# Binder changes against ribosomal RNA large subunit methyltransferase H

A methionine, set in a loop between a lysine and a proline, is the landmark of this site on bacterial ribosomal RNA large subunit methyltransferase H. The binder is a helical miniprotein of 64 residues. All structures and outcomes here are computed, and none is measured.

Target: MRLWVLAIGSKMPAWVEAGVAEYSARMPPQLRVEWRGLPLARRGRSGDPVRWRREEGERILAATPAGAERIALEVNGRNLDSEALAQRIDTWFHSGRDVALWVGGPDGLDPALQPDWRWSLSPLTLAHPVVRVVLAEQLYRAWSIQAGLPYHRGGEE

Starting binder: MFNKAQTQFLYDLLDENKGDAEYAIENFVIFELGMRPEDAGEETKELRKVYKQWKKERKKKGLQ

Predicted starting complex, target first:
């Protein structure tokens, strides 16, 4: 199976790419993480976030593998602690179904998109490039829990 | 001012987007600076200086 991260922004700074690569390379071959950056909508002079979100949403849908579980990263989504995310990782590992994580642009995801569920990475407002690095690290952390690796110290705080 | 790695990122954006300065600067502001373009007036002015340097360097390479 593949865990697809479909994110608005086709090019990232080197520090972001390095951080993403660091944690993505630690994922097992059974949970291979594929990062695909998609073009930011051209904003021009008019401020129409509805149009920009719709254009970006169309790109996200076009890139979503058929039959994949669709998960939207949104602040309003379901909060998961590290153990809950690890249970999701375990489910994905055993199901073999592809997963597509949707990461919107600066104006968020098109509300007309129909994910299977919504995931809130943090109640905090995070800069878009930071979200990518945090997501990569959190996926590895969840895997480390499932695999019994010493990386995580869950519940000790 | 922007450091060497940041300058290179704008160059990469310009190269990928065929020198579309407006789009490259929007991407830089959002994905390098974590800002919205409407809030980045001073940063945009500085980025246009980097764009002029990029354009000068690509013209020189194209003549050689």
């Amino acid at each position: 199976m593949r865990l697809w991260v479909l994110a608005i922004g086709s090019k990232m700074p080197a520090w972001v790419e390095a951080g993403v690569a660091e944690y993505s390379a630690r994922m097992p071959p059974q949970l291979r993480v594929e990062w695909r950056g998609l073009p930011l909508a051209r904003r021009g002079r008019s401020g129409d976030p509805v149009r920009w979100r719709r254009e970006e949403g169309e790109r996200i849908l076009a890139a979503t593998p058929a039959g994949a579980e669709r998960i939207a990263l949104e602040v309003n989504g379901r909060n998961l602690d590290s153990e809950a995310l690890a249970q999701r990782i375990d489910t994905w590992f055993h199901s073999g179904r592809d997963v597509a994580l949707w990461v919107g642009g600066p104006d968020g995801l098109d509300p007309a998109l129909q994910p299977d569920w919504r995931w809130s990475l943090s109640p905090l407002t995070l800069a878009h490039p930071v979200v990518r690095v945090v997501l990569a690290e959190q996926l590895y952390r969840a895997w480390s829990i499932q695999a019994g690796l010493p990386y995580h110290r869950g519940g000790e705080e | 001012m922007f450091n060497k790695a940041q300058t290179q990122f704008l160059y990469d954006l310009l190269d990928e987007n065929k020198g579309d300065a407006e789009y490259a600067i929007e991407n830089f502001v959002i994905f390098e600076l974590g800002m919205r373009p409407e809030d980045a007036g001073e940063e945009t002015k500085e980025l246009r200086k980097v764009y002029k340097q990029w354009k000068k360097e690509r013209k020189k390479k194209g003549l050689q």

Every change is in the binder. Each mutant is built on, and compared with, the current lead, which at first is the starting design.

## F9M/D20E/Y23K/I30W

Q: What does F9M/D20E/Y23K/I30W do?

A: It is predicted to weaken binding greatly, and the lead stands. In the starting binder, Phe9 rests on target Lys11, Met12 and Pro13, and Asp20 forms a salt bridge with target Arg42. Tyr23 hydrogen-bonds to the backbone of target Leu40, while Ile30 touches that leucine and target Pro106. The mutant cannot be placed reliably, so no single change can be blamed.

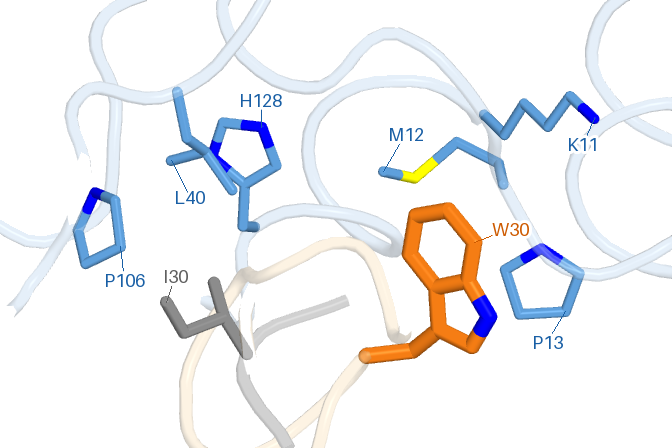
I30W is shown with target residues including Leu40 and Pro106, with the old side chain gray, the new one orange and the target blue. Throughout, dashed lines are the polar contacts of just the one model drawn; the text counts only contacts that most of the models share.

## F9Y/R36K

Q: How does F9Y/R36K fare?

A: It outperforms in silico and becomes the lead. Tyr9, in helix 1, keeps the ring's packing and adds a hydrogen bond to the backbone of target Lys11. Binder Glu26 also gains one to the backbone of target Arg43. Loop position 36 makes no lasting contact as either residue, so the tyrosine hydroxyl is the likelier cause, though it is not tested alone.

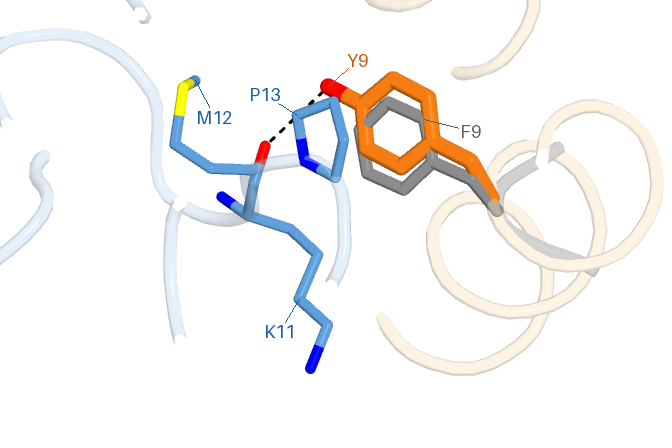
F9Y is shown with target Lys11, Met12 and Pro13.

## F31W

Q: What follows from F31W, in helix 2?

A: This change is predicted to strengthen binding and is carried forward. In the current lead, Phe31 lies against target Gly9, Met12, Leu40 and His128. Tryptophan keeps these partners and also reaches target Ile8 and Pro106. Its larger ring system probably fills this mostly nonpolar patch more completely.

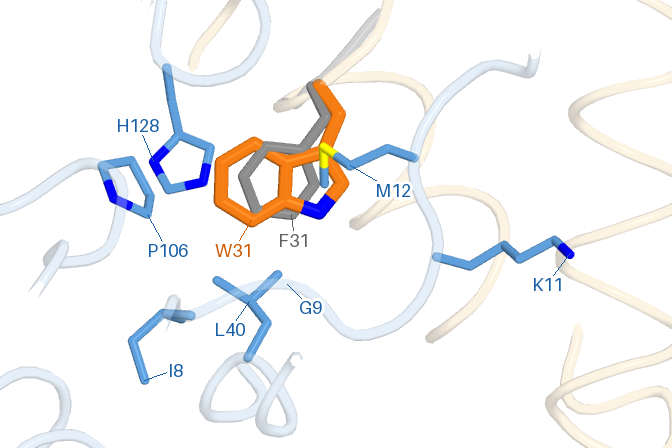
F31W is shown with target residues including Ile8, Met12, Leu40, Pro106 and His128.

## E32F

Q: And E32F, at the next position?

A: The mutant underperforms in silico and is dropped. Glutamate and phenylalanine both only graze target Pro13, so the contacts do not explain the loss. An exposed hydrophobic ring may simply be a poor trade for a charge.

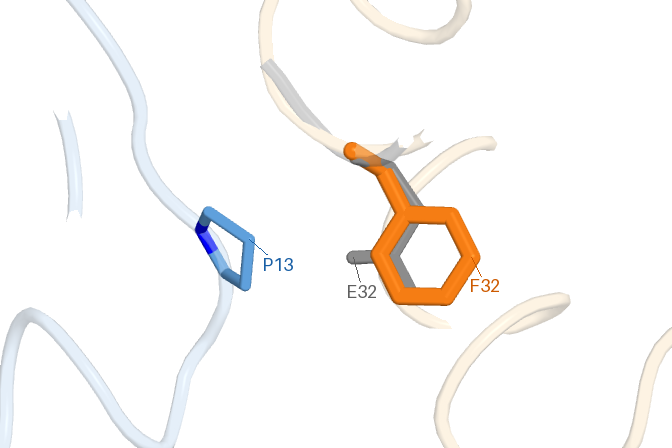
E32F is shown with target Pro13.

## L10F/D12E/Y23H/W31F

Q: How does L10F/D12E/Y23H/W31F compare?

A: Weaker binding is predicted, so the lead stays. Position 10 remains off the interface, Glu12 touches target Lys11 as Asp12 does, and His23 preserves the tyrosine's contacts. Phe31 picks up target Pro129 but loses Ile8, Leu40 and Pro106. That makes the smaller ring the main suspect, despite new contacts from binder Glu16 and Asn27 to target Ser10 and Leu40, respectively.

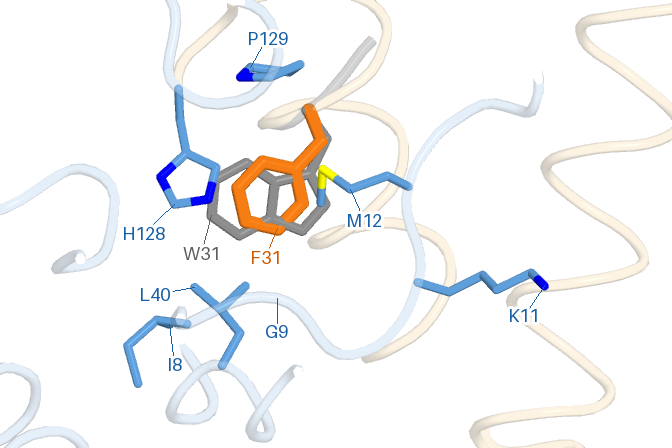
W31F is shown with target residues including Ile8, Met12, Leu40 and Pro129.

## E22P/N27D

Q: What happens with E22P/N27D, both in helix 2?

A: It underperforms badly in silico and is discarded. Pro22 loses the glutamate's faint touch on target Gly44, and Asp27, like asparagine, only brushes target Leu40. Binder Trp31 also loses target Ile8. These shifts seem small for the penalty; proline may disturb the helix, or a charge may sit poorly beside leucine.

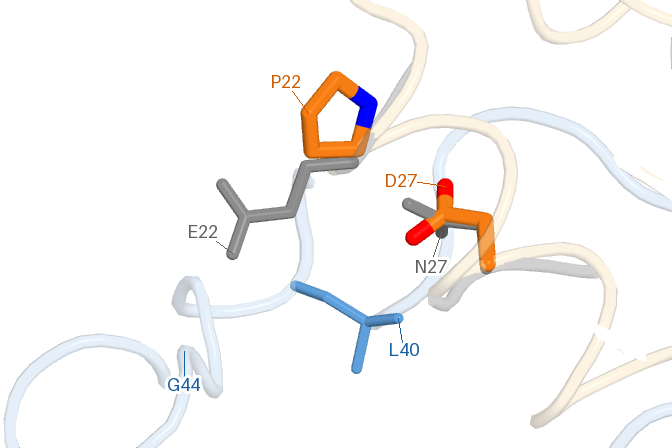
E22P/N27D is shown with target Leu40 and Gly44.

## T44Q

Q: What is the effect of T44Q, in helix 3?

A: Predicted binding is essentially unchanged, and the lead keeps Thr44. Neither polar side chain engages the target steadily.

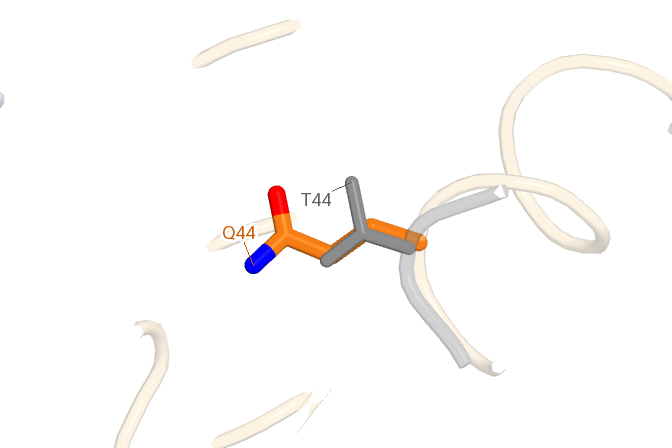
T44Q is shown, with no target residue near enough to draw.

## W31A

Q: What does W31A do?

A: It is predicted to weaken binding sharply and is not kept. Alanine touches only target Met12 and Pro13, giving up Ile8, Gly9, Leu40, Pro106 and His128. New contacts from binder Asn27 to target Leu40, and from binder Glu32 to target Pro13 and Trp15, do not compensate. A methyl group apparently leaves too much of the patch uncovered.

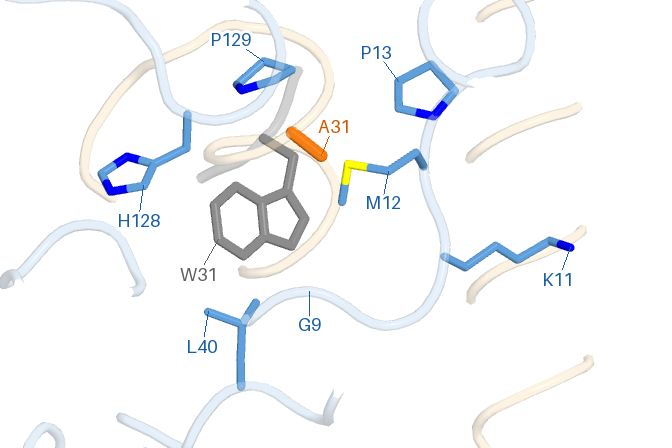
W31A is shown with target residues including Met12, Pro13, Leu40 and His128.

## Y9F/Y23D

Q: How does Y9F/Y23D, which replaces two tyrosines, fare?

A: The current lead outperforms it in silico and stays. Phe9 retains its packing but has no hydroxyl to bond with the backbone of target Lys11. Asp23 loses both packing and hydrogen bonding to target Leu40, and scarcely reaches target Arg42 despite their opposite charges. Either change could account for the result.

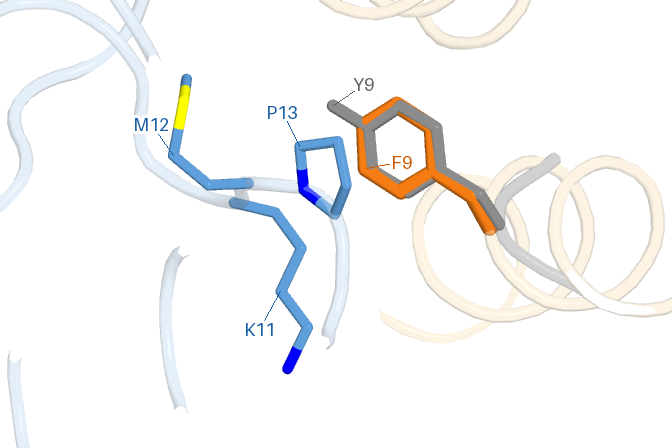
Y9F is shown with target Lys11, Met12 and Pro13.

## Y23H/W31F

Q: What about Y23H/W31F, with positions 10 and 12 left alone?

A: This pair is predicted to weaken binding and is set aside. His23 still bonds to the backbone of target Leu40 and lies against Leu40 and Arg42. Phe31 trades target Ile8 and Pro106 for Pro129, while binder Asn27 gains target Leu40. The earlier F31W result points to position 31, although histidine may also contribute.

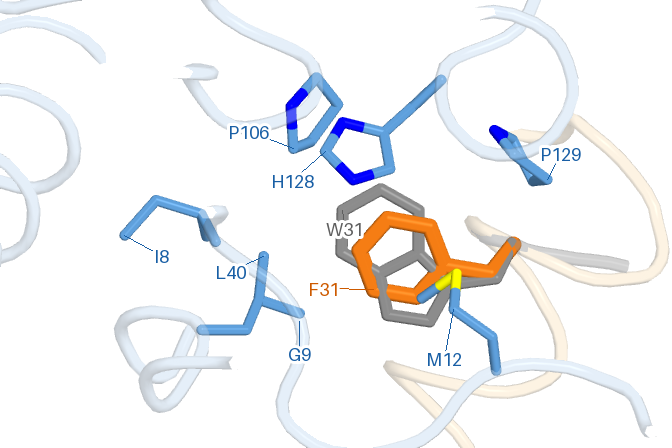
W31F is shown with target residues including Ile8, Leu40, Pro106 and Pro129.

## R58K

Q: What comes of R58K?

A: The mutant performs about the same in silico, so Arg58 stays. The swap preserves a positive charge in helix 3, where neither residue holds a target contact.

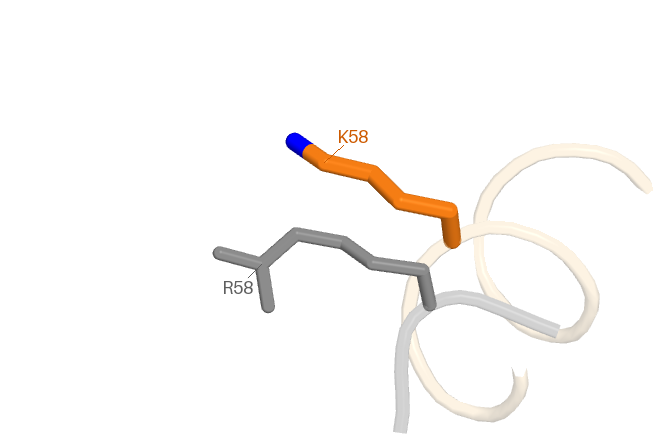
R58K is shown, with no target residue within drawing range.

## Y9W/D20N/Y23V/I30R

Q: How does Y9W/D20N/Y23V/I30R turn out?

A: Far weaker binding is predicted, and the lead remains. No trustworthy pose emerges, so explanations rest on chemistry. Trp9 lacks the tyrosine hydroxyl, Asn20 lacks the charge that pairs with target Arg42, and Val23 has no side-chain hydrogen-bonding group. Arg30 would bring a charge to target Leu40 and Pro106. Their separate effects are unknown.

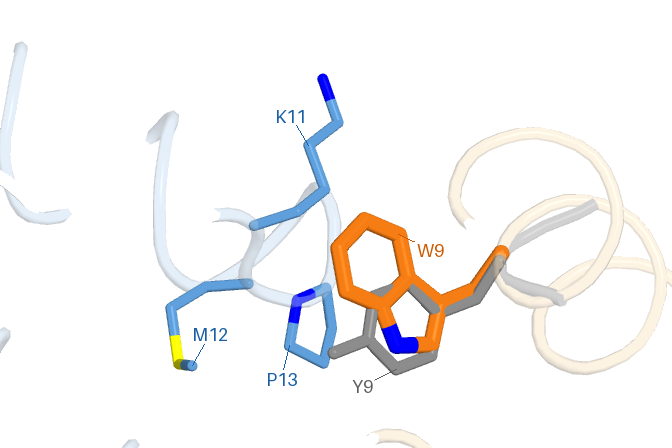
Y9W, laid onto the earlier design's pose, is shown with target Lys11, Met12 and Pro13.

## Y9H/D12K

Q: What does Y9H/D12K do in helix 1?

A: It underperforms by a wide margin in silico and is dropped. His9 keeps the backbone hydrogen bond to target Lys11 and touches Met12 and Pro13, but stops packing against the lysine. Lys12 loses the aspartate's contact with that same lysine, perhaps through charge repulsion. Binder Glu16 and Glu32 gain target Lys11 and Pro13, respectively, without rescuing the mutant.

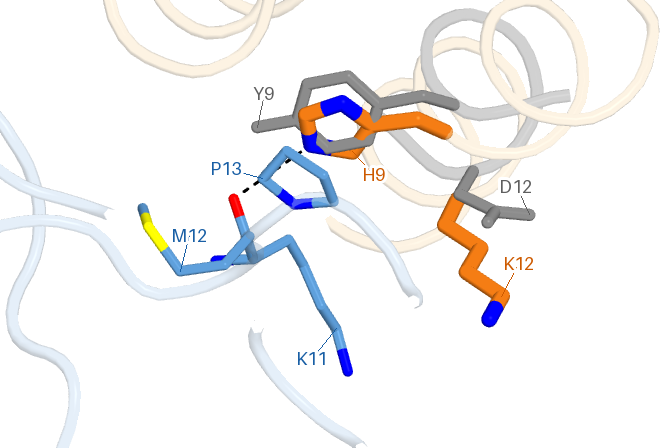
Y9H/D12K is shown with target Lys11, Met12 and Pro13.

## K18D

Q: What follows from the charge reversal K18D?

A: Predicted binding hardly moves, and the lead keeps Lys18. This loop position has no lasting target partner with either charge.

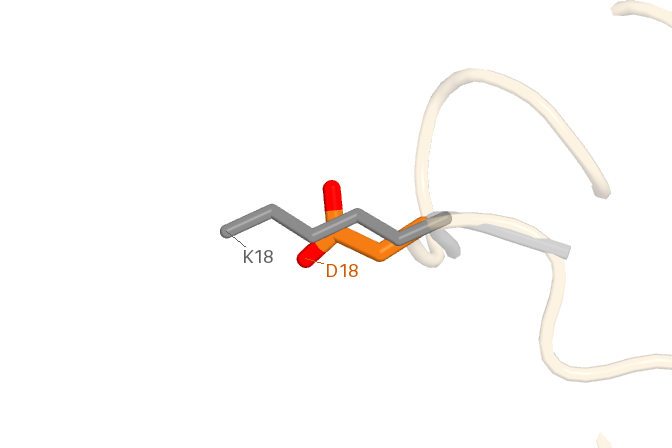
K18D is shown, with no target residue close enough to appear.

## L10M/P37V/Y51A/Q53E

Q: How does L10M/P37V/Y51A/Q53E compare?

A: It is predicted to strengthen binding, and all four changes enter the lead. Loop residue Val37 lies against target Arg43, as proline does, while positions 10, 51 and 53 stay off the interface. Elsewhere, binder Glu16 gains target Lys11 and binder Ile30 gains target Arg43. A subtle repositioning may be responsible, but no individual change can take the credit.

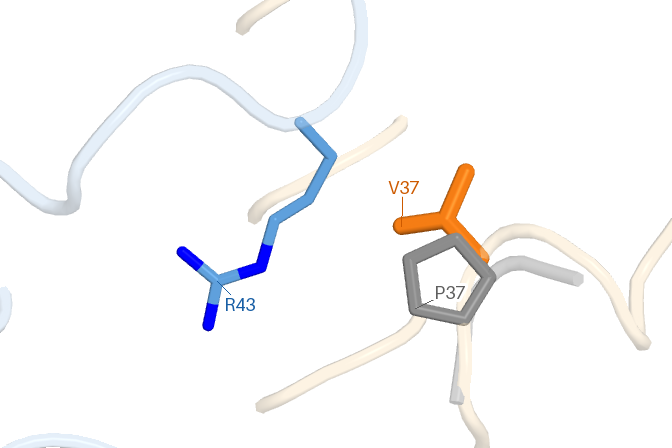
P37V is shown with target Arg43.

## A21P/Y23L/W31F/E32Q

Q: What is the result of A21P/Y23L/W31F/E32Q?

A: It underperforms in silico, leaving the lead in place. Leu23 keeps target Arg42 but loses its packing and hydrogen bond with target Leu40. Phe31 again misses target Ile8 and Pro106. Position 21 remains out of contact, and Gln32 skims target Pro13 as glutamate does. The losses at 23 and 31 plausibly outweigh a new hydrogen bond from binder Glu16 to target Ser10.

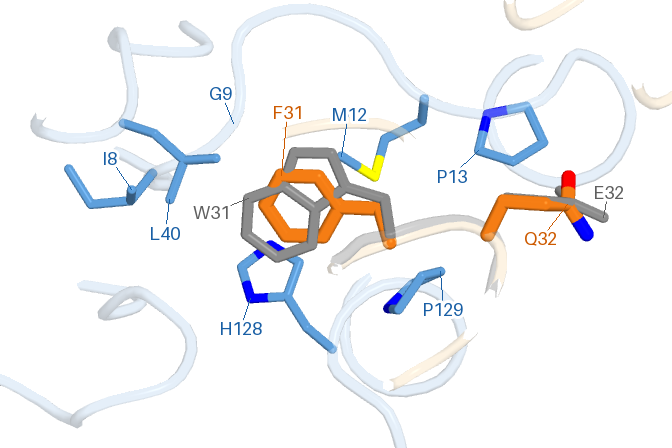
W31F/E32Q is shown with target residues including Ile8, Met12, Pro13 and Leu40.

## What this target wants from a binder

The best design carries F9Y/L10M/F31W/R36K/P37V/Y51A/Q53E. It far outperforms the start in silico, and its interface is predicted with confidence.

Final binder: MFNKAQTQYMYDLLDENKGDAEYAIENFVIWELGMKVEDAGEETKELRKVAKEWKKERKKKGLQ

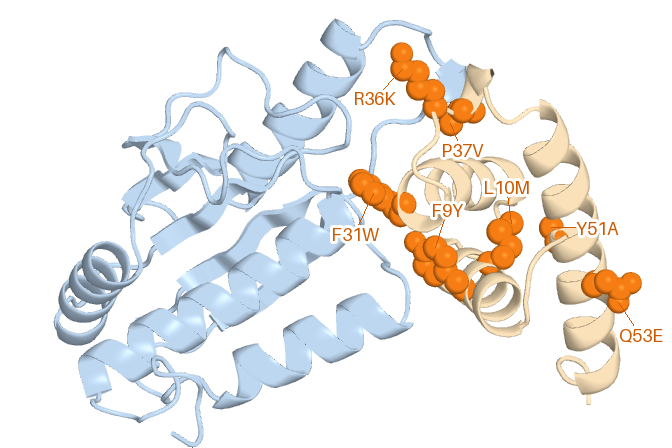
The final complex is shown with the target pale blue, the binder pale orange and the side chains that differ from the start as orange spheres.

The predictions most clearly favor a large aromatic residue at binder position 31. Tryptophan covers target Ile8, Gly9, Met12, Leu40, Pro106, His128 and Pro129, and does better than phenylalanine and far better than alanine. Nonpolar Ile30 adjoins it, touching target Leu40, Arg43 and Pro106.

They also favor tyrosines at binder positions 9 and 23, each combining ring packing with a hydrogen bond to the target backbone, at Lys11 and Leu40 respectively. This evidence comes from combined changes and is less certain.

Acidic groups appear to suit the target's basic residues. Binder Asp12 and Glu16 join Leu13 around target Lys11, and binder Asp20 pairs with target Arg42. Binder Glu26 bonds to the backbone of target Arg43 and Gly44, while binder Val37 rests against that arginine.

The predictions argue against shrinking residue 31 or placing phenylalanine at 32. More tentatively, they disfavor lysine at 12, proline at 22, aspartate at 27, and replacing positions 9, 20, 23 and 30 together. The swaps tried at 18, 44 and 58 make little predicted difference.